Engineer: The target is the purine-binding chemotaxis protein CheW from Carboxylicivirga.

Target sequence: MMKEQMTSIISFLINNEVFAFDTLKVRSILEFDKVTLVPNTKEYLLGVINLHGNIIPIADLRVMMGVEDVVNNVDTAIIVVSDDDKTDSLIGLVVDGVKEVFDLDESEIRESVMNGNTGLVHAFSGCIHQNDEFVHIIDLKEVVQEIEK

Starting minibinder: SPSKKLAKLLLEIFTAFVEEYAGDKAFIRNFLDQLVAQFAEAGKKQDQEFFDEQIRKAREAFDKQFGGQ

Modelled complex:
Amino acid sequence: MMKEQMTSIISFLINNEVFAFDTLKVRSILEFDKVTLVPNTKEYLLGVINLHGNIIPIADLRVMMGVEDVVNNVDTAIIVVSDDDKTDSLIGLVVDGVKEVFDLDESEIRESVMNGNTGLVHAFSGCIHQNDEFVHIIDLKEVVQEIEK
Amino acid sequence: SPSKKLAKLLLEIFTAFVEEYAGDKAFIRNFLDQLVAQFAEAGKKQDQEFFDEQIRKAREAFDKQFGGQ
Repeated sequence: MMKEQMTSIISFLINNEVFAFDTLKVRSILEFDKVTLVPNTKEYLLGVINLHGNIIPIADLRVMMGVEDVVNNVDTAIIVVSDDDKTDSLIGLVVDGVKEVFDLDESEIRESVMNGNTGLVHAFSGCIHQNDEFVHIIDLKEVVQEIEK
Repeated sequence: SPSKKLAKLLLEIFTAFVEEYAGDKAFIRNFLDQLVAQFAEAGKKQDQEFFDEQIRKAREAFDKQFGGQ
């Protein structure tokens, strides 16, 4: 079952709750610049950026999690992740702020109890308890699949 | 290089931008040029026919909005 070494994760905030995913999929973290939401597409698709010559789509993970009336500020960030292990296909995910990177023994991961979220109910692969708060572990593959659906 | 799935997503976003920014042809043209370059490069690596089709769709969306010339 669990025979792995430490797994490095990055934690971040969405609507004052703490989430995380595997840092191996993270390519960069950017300050959020204003992006106009376009009509007649998925409400979480904000636009694109050019990152070192690559156009990548930007999706608002907060909207995907069902947060209404999202607000952007100096802490709002884009976490650029790889969408495929084989290709360097990148997607940017907007969050309310990045917290920290830390190592975690996979045996500390407990079953997720997050349910009822719009479109992402199956995207949680577990949770951990750290510093008196729950950190919800996101299965990034499921998030990417929903974005690319 | 974008994957096929990512290319389809980028085309969807571009098509939405063409409609939203219909009054700013220069902005949309710059976006189109960047997509074409990226898709052409991806096509050289694999599945050129697929990426050429995405390029054609992007150009068609642009031409449909801006008079097709």

Analyst: Every structure here is predicted, and each binding outcome comes from scoring a modelled interface, so nothing is measured.

Engineer: With the starting design as the template, what does L35V do in the binder's second helix?

Analyst: It is predicted to be neutral, so the template stays. Leu35 only grazes the target's Ile55, and the shorter valine has no stable contact, so there seems little to lose. Elsewhere, binder Tyr21 gains a hydrogen bond to the backbone of target Leu37.

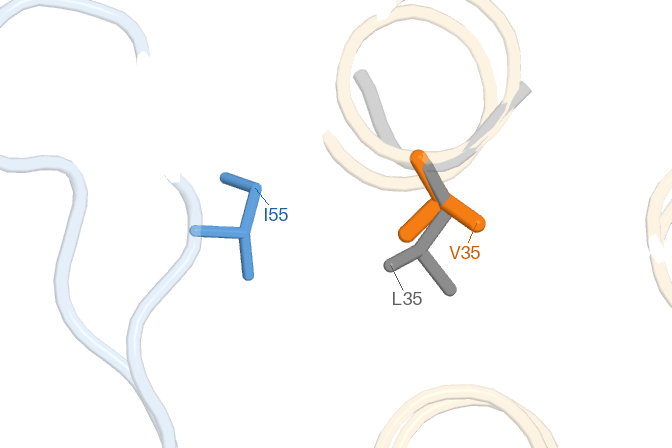
L35V beside target Ile55, with the old side chain gray, the new one orange and target residues blue. Here and below, any dashes link polar atoms that lie close in one sampled model; the text goes by what most predictions agree on, which may be fewer bonds.

Engineer: What about L10A, in the first helix?

Analyst: That mutant is predicted to bind far worse. Leu10 rests against the target's Ile55 and Pro57, and with alanine the binder cannot be placed with confidence. The leucine probably serves as a hydrophobic anchor that a methyl group cannot replace.

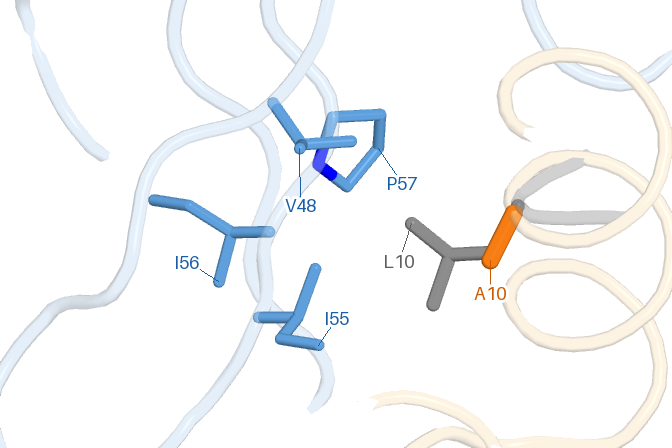
L10A laid onto the template's pose, with target Val48, Ile55, Ile56 and Pro57.

Engineer: And S3H, in the binder's opening loop?

Analyst: The calculation disfavors it. Ser3 hydrogen-bonds through its backbone to target Ser89, whereas histidine only brushes that residue. Binder Leu6 also loses its packing against target Ile91, which suggests that the larger side chain displaces this end of the binder.

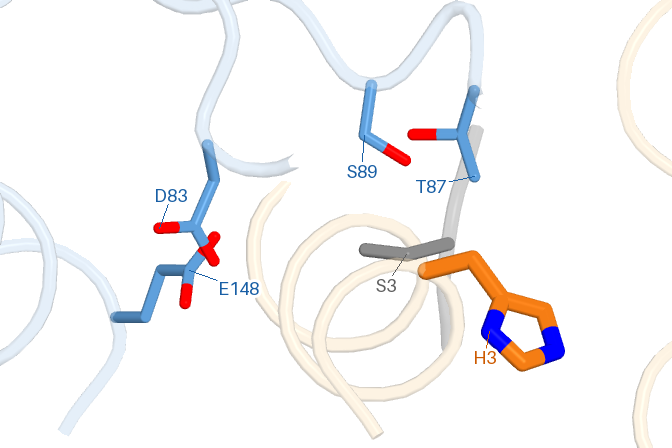
S3H with target Asp83, Thr87, Ser89 and Glu148.

Engineer: How does L9W fare in the first helix?

Analyst: It is predicted to bind more weakly. Leu9 lies against the target's Leu45 and Pro57. Tryptophan keeps Leu45 but trades Pro57 for Ile147, so the large ring may be unable to settle where leucine does.

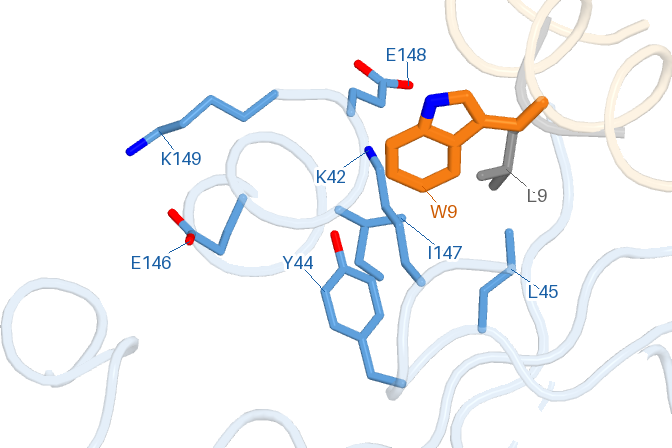
L9W with target residues including Leu45, Ile147 and Glu148.

Engineer: What happens with A16G/Q34M?

Analyst: The pair is neutral by the score. In the first helix, Ala16 packs against target Val38, while glycine only skims Val38 and Pro39. In the second, methionine gives up Gln34's hydrogen bond to target Asn50 but lies against Asn50, Gly53 and Ile55. Packing may compensate for the lost bond, though the effects of the swaps cannot be separated.

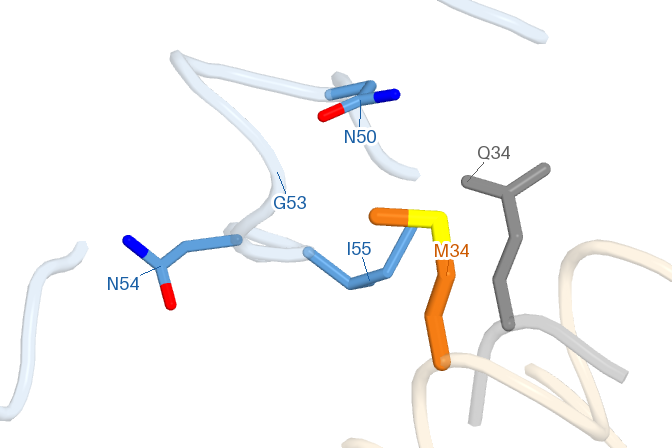
Q34M with target Asn50, Gly53, Asn54 and Ile55.

Engineer: And L6I/A16S, both in the first helix?

Analyst: Predicted binding is about the same. Leu6 contacts the target's Pro57, Ser89 and Ile91, and isoleucine keeps the nonpolar partners while exchanging Ser89 for Glu148. Binder Ser16 leaves target Val38, hydrogen-bonds to the backbone of Pro39 and touches Asn40. These modest changes seem tolerated together, but neither is kept.

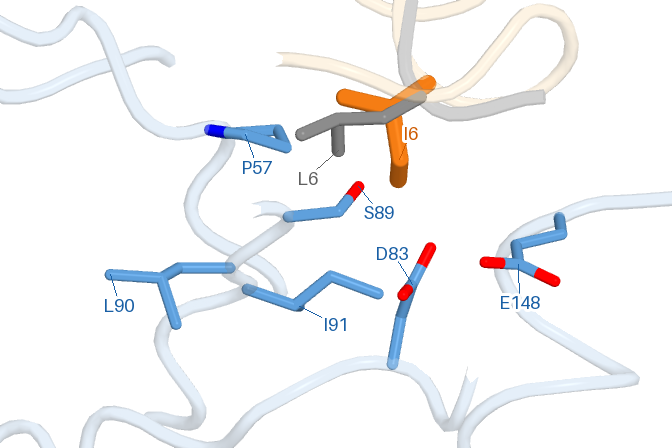
L6I with target residues including Pro57, Ser89, Ile91 and Glu148.

Engineer: What does F31M/A58L give?

Analyst: It is predicted to be beneficial and becomes the template. In the second helix, Phe31 contacts target Val48 and Ile55, while methionine keeps only Ile55. Position 58, in the third helix, has no lasting target contact before or after. Elsewhere, binder Phe17 now reaches target Val48, and binder Ser1 and Tyr21 gain hydrogen bonds to the backbones of target Asp88 and Leu37, respectively. Flexible methionine may let the binder settle differently, or leucine may steady its fold, but neither swap can be credited alone.

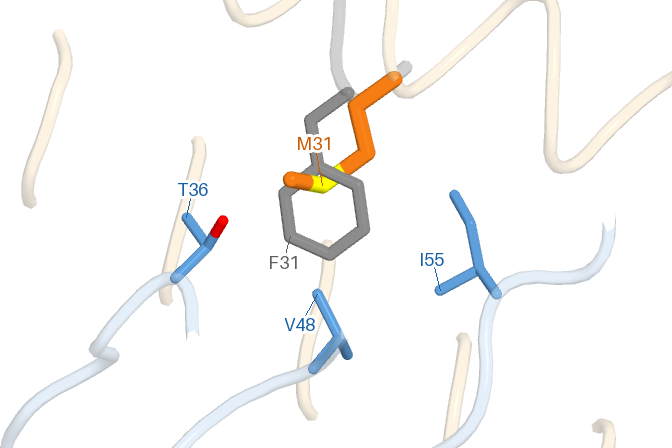
F31M with target Thr36, Val48 and Ile55.

Engineer: On that template, what does E12G do?

Analyst: It is predicted to be strongly deleterious. Glu12 has only a glancing contact with target Lys42, and glycine has no steady one, so the contacts hardly explain so large a drop. Glycine in the middle of the first helix may destabilize it.

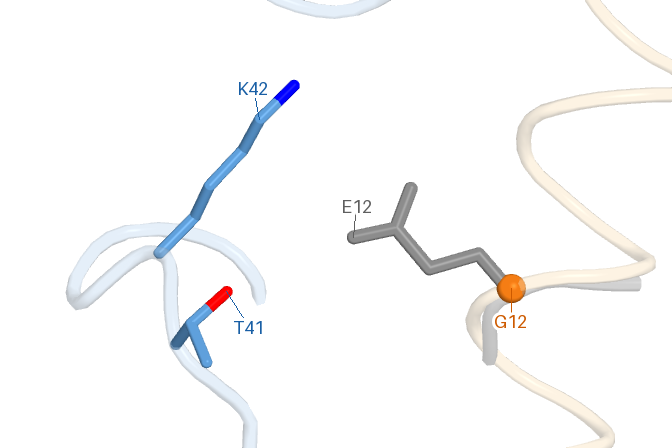
E12G with target Thr41 and Lys42.

Engineer: How about S1R, at the binder's amino terminus?

Analyst: It is inferior by the score. The main chains of binder Ser1 and target Asp88 share a hydrogen bond, and with arginine the binder's backbone bonds to target Ser89 instead. The long side chain may shift the loop into a less suitable position.

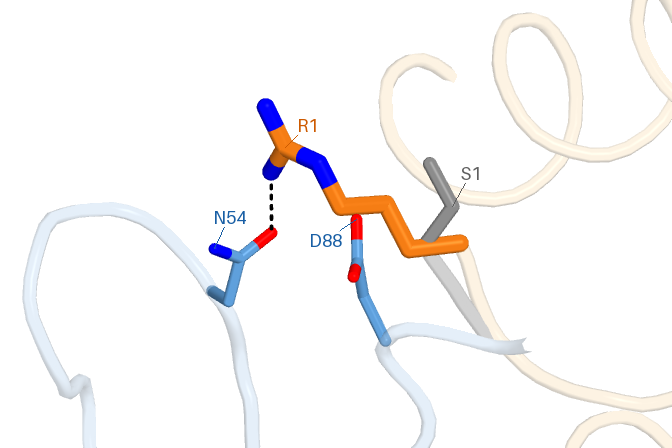
S1R with target Asn54 and Asp88.

Engineer: And K5A/E20M, toward opposite ends of the first helix?

Analyst: This mutant is predicted to bind worse. Position 5 still meets target Glu148, and position 20 still meets target Pro39, but binder Phe17 loses its packing against target Leu37, Val38 and Val48. The helix may shift, and removing a positive charge near Glu148 could also cost something. Either swap could be responsible.

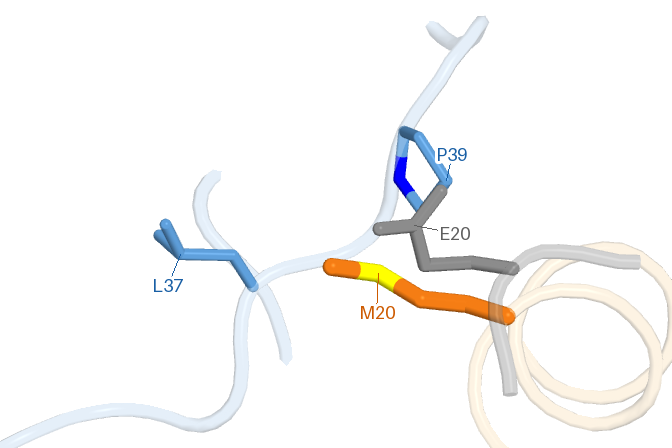
E20M with target Leu37 and Pro39.

Engineer: What comes of S3Y/F27T?

Analyst: The calculation strongly disfavors it. In this template, Ser3 hydrogen-bonds to target Ser89 through both backbone and side chain, whereas tyrosine leans on target Thr87 and Asp88. In the second helix, threonine loses Phe27's contact with target Thr36. Binder Ser1, Leu6 and Phe17 also lose their links to target Asp88, Ile91 and Thr36, respectively. Together with S3H, this suggests that position 3 suits a small residue, although F27T may share the blame.

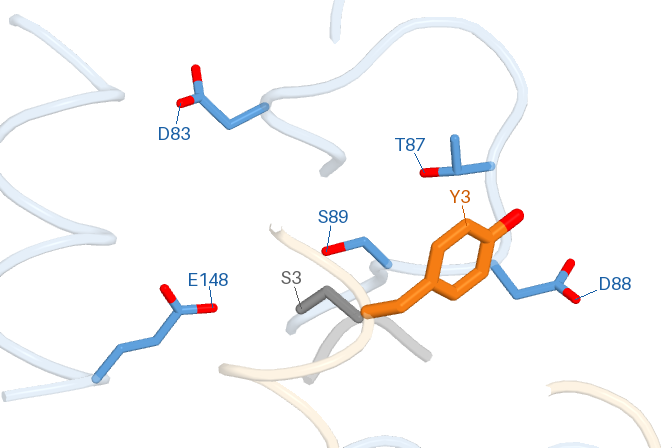
S3Y with target residues including Thr87, Asp88 and Ser89.

Engineer: What about L6Y?

Analyst: It is predicted to bind much more weakly. Tyrosine retains the target's Pro57, Ser89 and Ile91 and adds Leu90, and binder Glu12 gains a salt bridge to target Lys42. However, binder Ser1 loses its backbone bond to target Asp88. The contacts alone do not explain the size of the drop, but a rigid ring may crowd this site.

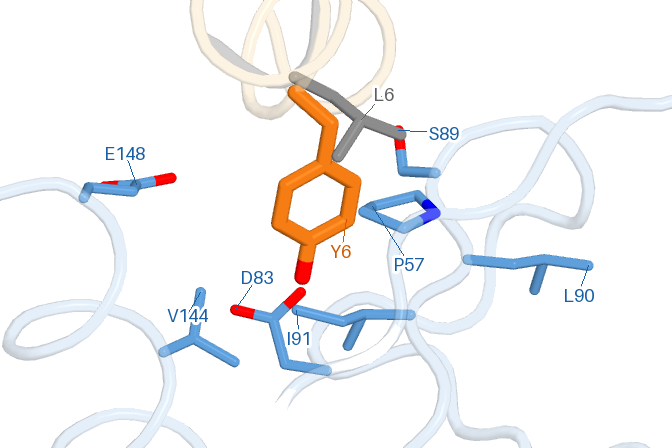
L6Y with target residues including Pro57, Ser89, Leu90 and Ile91.

Engineer: And F17A, farther along the first helix?

Analyst: It is predicted to bind far more tightly and becomes the template, with F31M/A58L retained. Phe17 touches the target's Thr36, Leu37, Val38 and Val48, while alanine touches only Val38. One plausible reading is that the ring is too bulky against this target loop, and that small, helix-friendly alanine lets the rest of the binder seat more comfortably. Touching more residues need not mean fitting better.

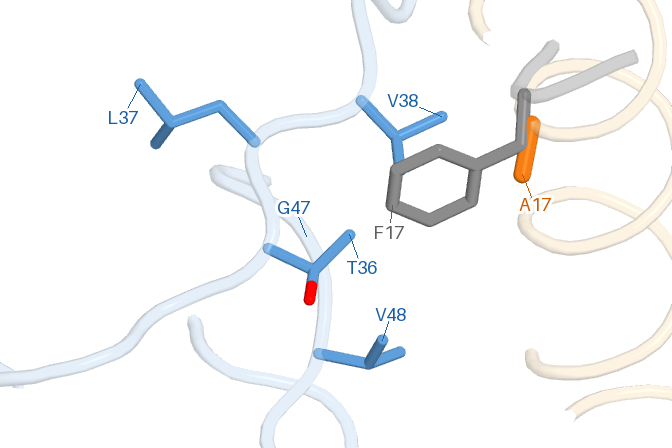
F17A with target Thr36, Leu37, Val38, Gly47 and Val48.

Engineer: How does L6Q/Q34L compare with that template?

Analyst: It is about level by the score and is not carried forward. Gln6 keeps target Pro57 and loses Ile91, but hydrogen-bonds to Ser89 and the backbone of Leu90. Binder Leu34 loses the bond to target Asn50 and sits against Gly53 and Ile55. Binder Ser1 also gains a backbone bond to target Thr87. The polar and nonpolar trades appear to balance.

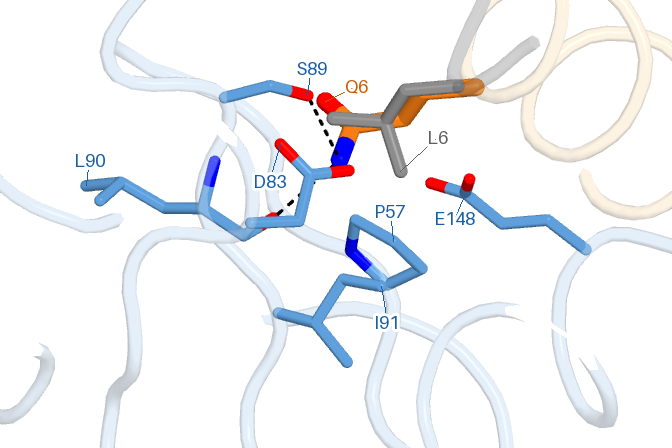
L6Q with target residues including Pro57, Ser89, Leu90 and Ile91.

Engineer: What does L35E do?

Analyst: It is predicted to be deleterious. In this template Leu35 packs against target Ile55, and so does glutamate. With the partner unchanged, the likely cost is a charge beside a hydrophobic side chain, a penalty that valine would not have paid in the starting design.

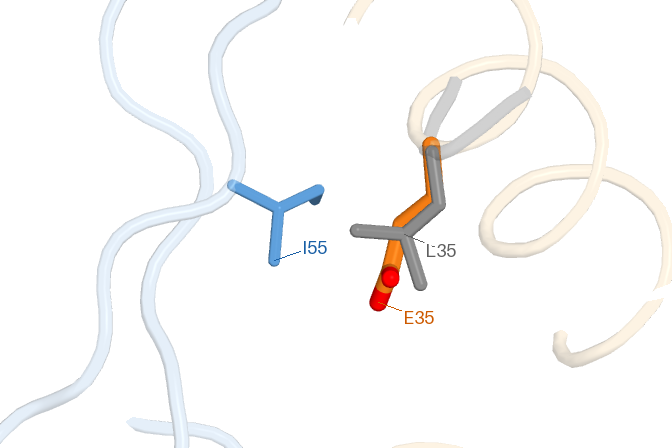
L35E beside target Ile55.

Engineer: And L6M on its own?

Analyst: The calculation has no clear preference, so leucine stays. Methionine holds on to target Pro57 and Ile91 and exchanges Ser89 for Glu148, as isoleucine does. A flexible chain of similar size seems to fit where tyrosine fits poorly.

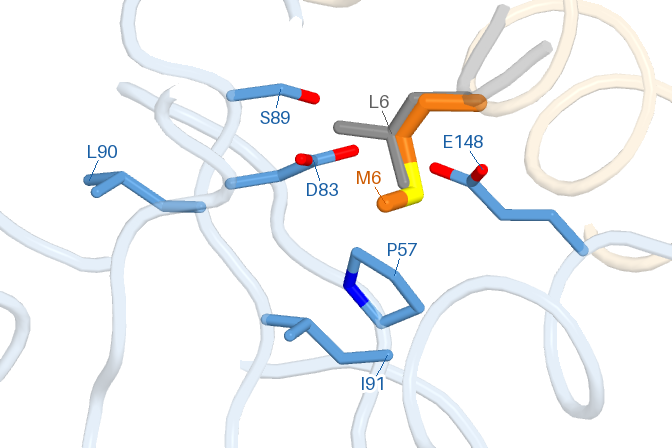
L6M with target residues including Pro57, Ser89, Ile91 and Glu148.

Engineer: What if it is paired, as L6M/Q34L?

Analyst: That is also predicted to be neutral. Met6 makes the same contacts as it does alone. Leu34 again rests on target Gly53 and Ile55 without the Asn50 bond, and binder Ser1 gains the backbone bond to target Thr87. Since adding Q34L to L6M changes little, the Asn50 bond appears replaceable.

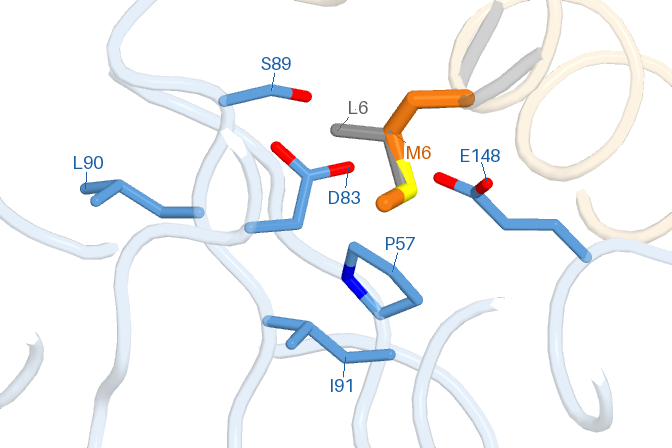
L6M in the paired mutant, with target residues including Pro57, Ile91 and Glu148.

Engineer: How does L9Y do?

Analyst: It is far inferior by the score. Tyrosine leaves Leu9's partners, target Leu45 and Pro57, to lie against target Ile147 and Glu148 and hydrogen-bond to their backbone. As with tryptophan, the ring loses Pro57, and the new bonds apparently cannot repay the lost hydrophobic fit.

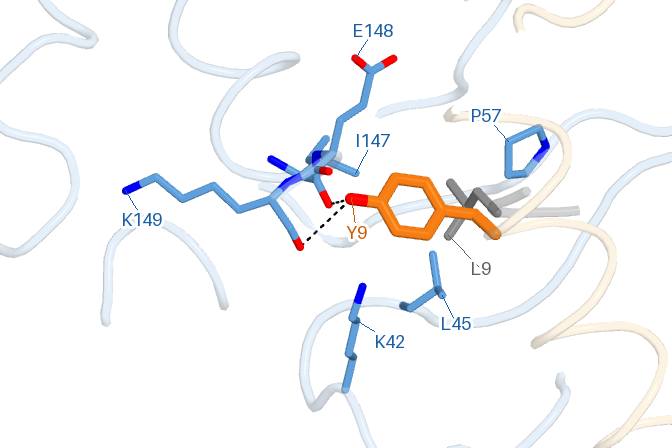
L9Y with target residues including Leu45, Pro57, Ile147 and Glu148.

Engineer: And S1T?

Analyst: Predicted binding is essentially unchanged, and the template stands. Here Ser1 only lightly touches target Thr87, Asp88 and Ser89. Threonine hydrogen-bonds to the backbone of Thr87 through both its main chain and its side chain. Such bonds at a chain end may add little because water competes for them.

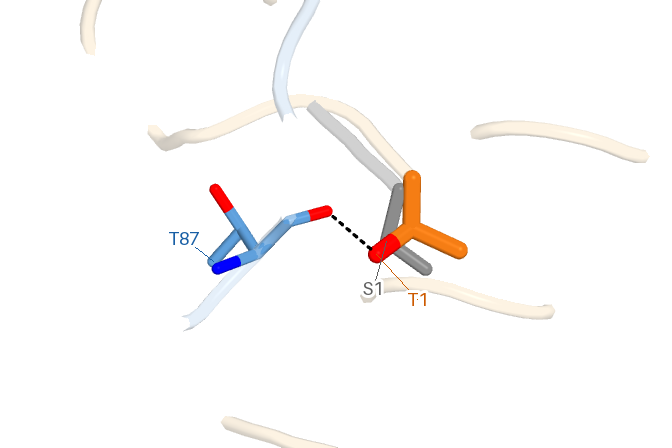
S1T beside target Thr87.

Engineer: Which design is best overall?

Analyst: The one carrying F17A/F31M/A58L. It is predicted to bind far better than the start, and its interface is modelled with confidence.

Final sequence: SPSKKLAKLLLEIFTAAVEEYAGDKAFIRNMLDQLVAQFAEAGKKQDQEFFDEQIRKLREAFDKQFGGQ

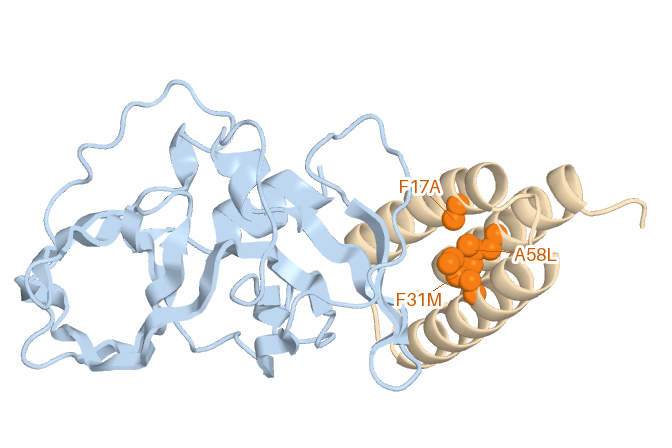
The whole final complex, with the target pale blue, the binder pale orange and the side chains that differ from the start as orange spheres.

Engineer: So what does this target want from a binder?

Analyst: The predictions favor medium-sized aliphatic side chains on the first helix, with binder Leu6, Leu9 and Leu10 covering the target's Leu45, Ile55, Pro57 and Ile91. Position 6 also accepts methionine and, in paired swaps, isoleucine or glutamine. At position 17, facing target Val38, alanine is much preferred to phenylalanine.

Around that core, they favor a small serine at binder position 3, bonding to target Asp83 and Ser89, and an uncharged residue at 35 beside target Ile55. Position 34 appears to take glutamine, methionine or leucine, while Met31 and Leu58 are supported only as a pair. Binder Tyr21 and Gln38 bond to the backbones of target Leu37 and Ile55, respectively, though no swap tests them.

The calculation disfavors aromatic rings at binder positions 3, 6 and 9, alanine at 10, glycine at 12, arginine at 1 and glutamate at 35. It also disfavors the paired swaps that remove Lys5, Glu20 or Phe27, although their individual roles remain unresolved.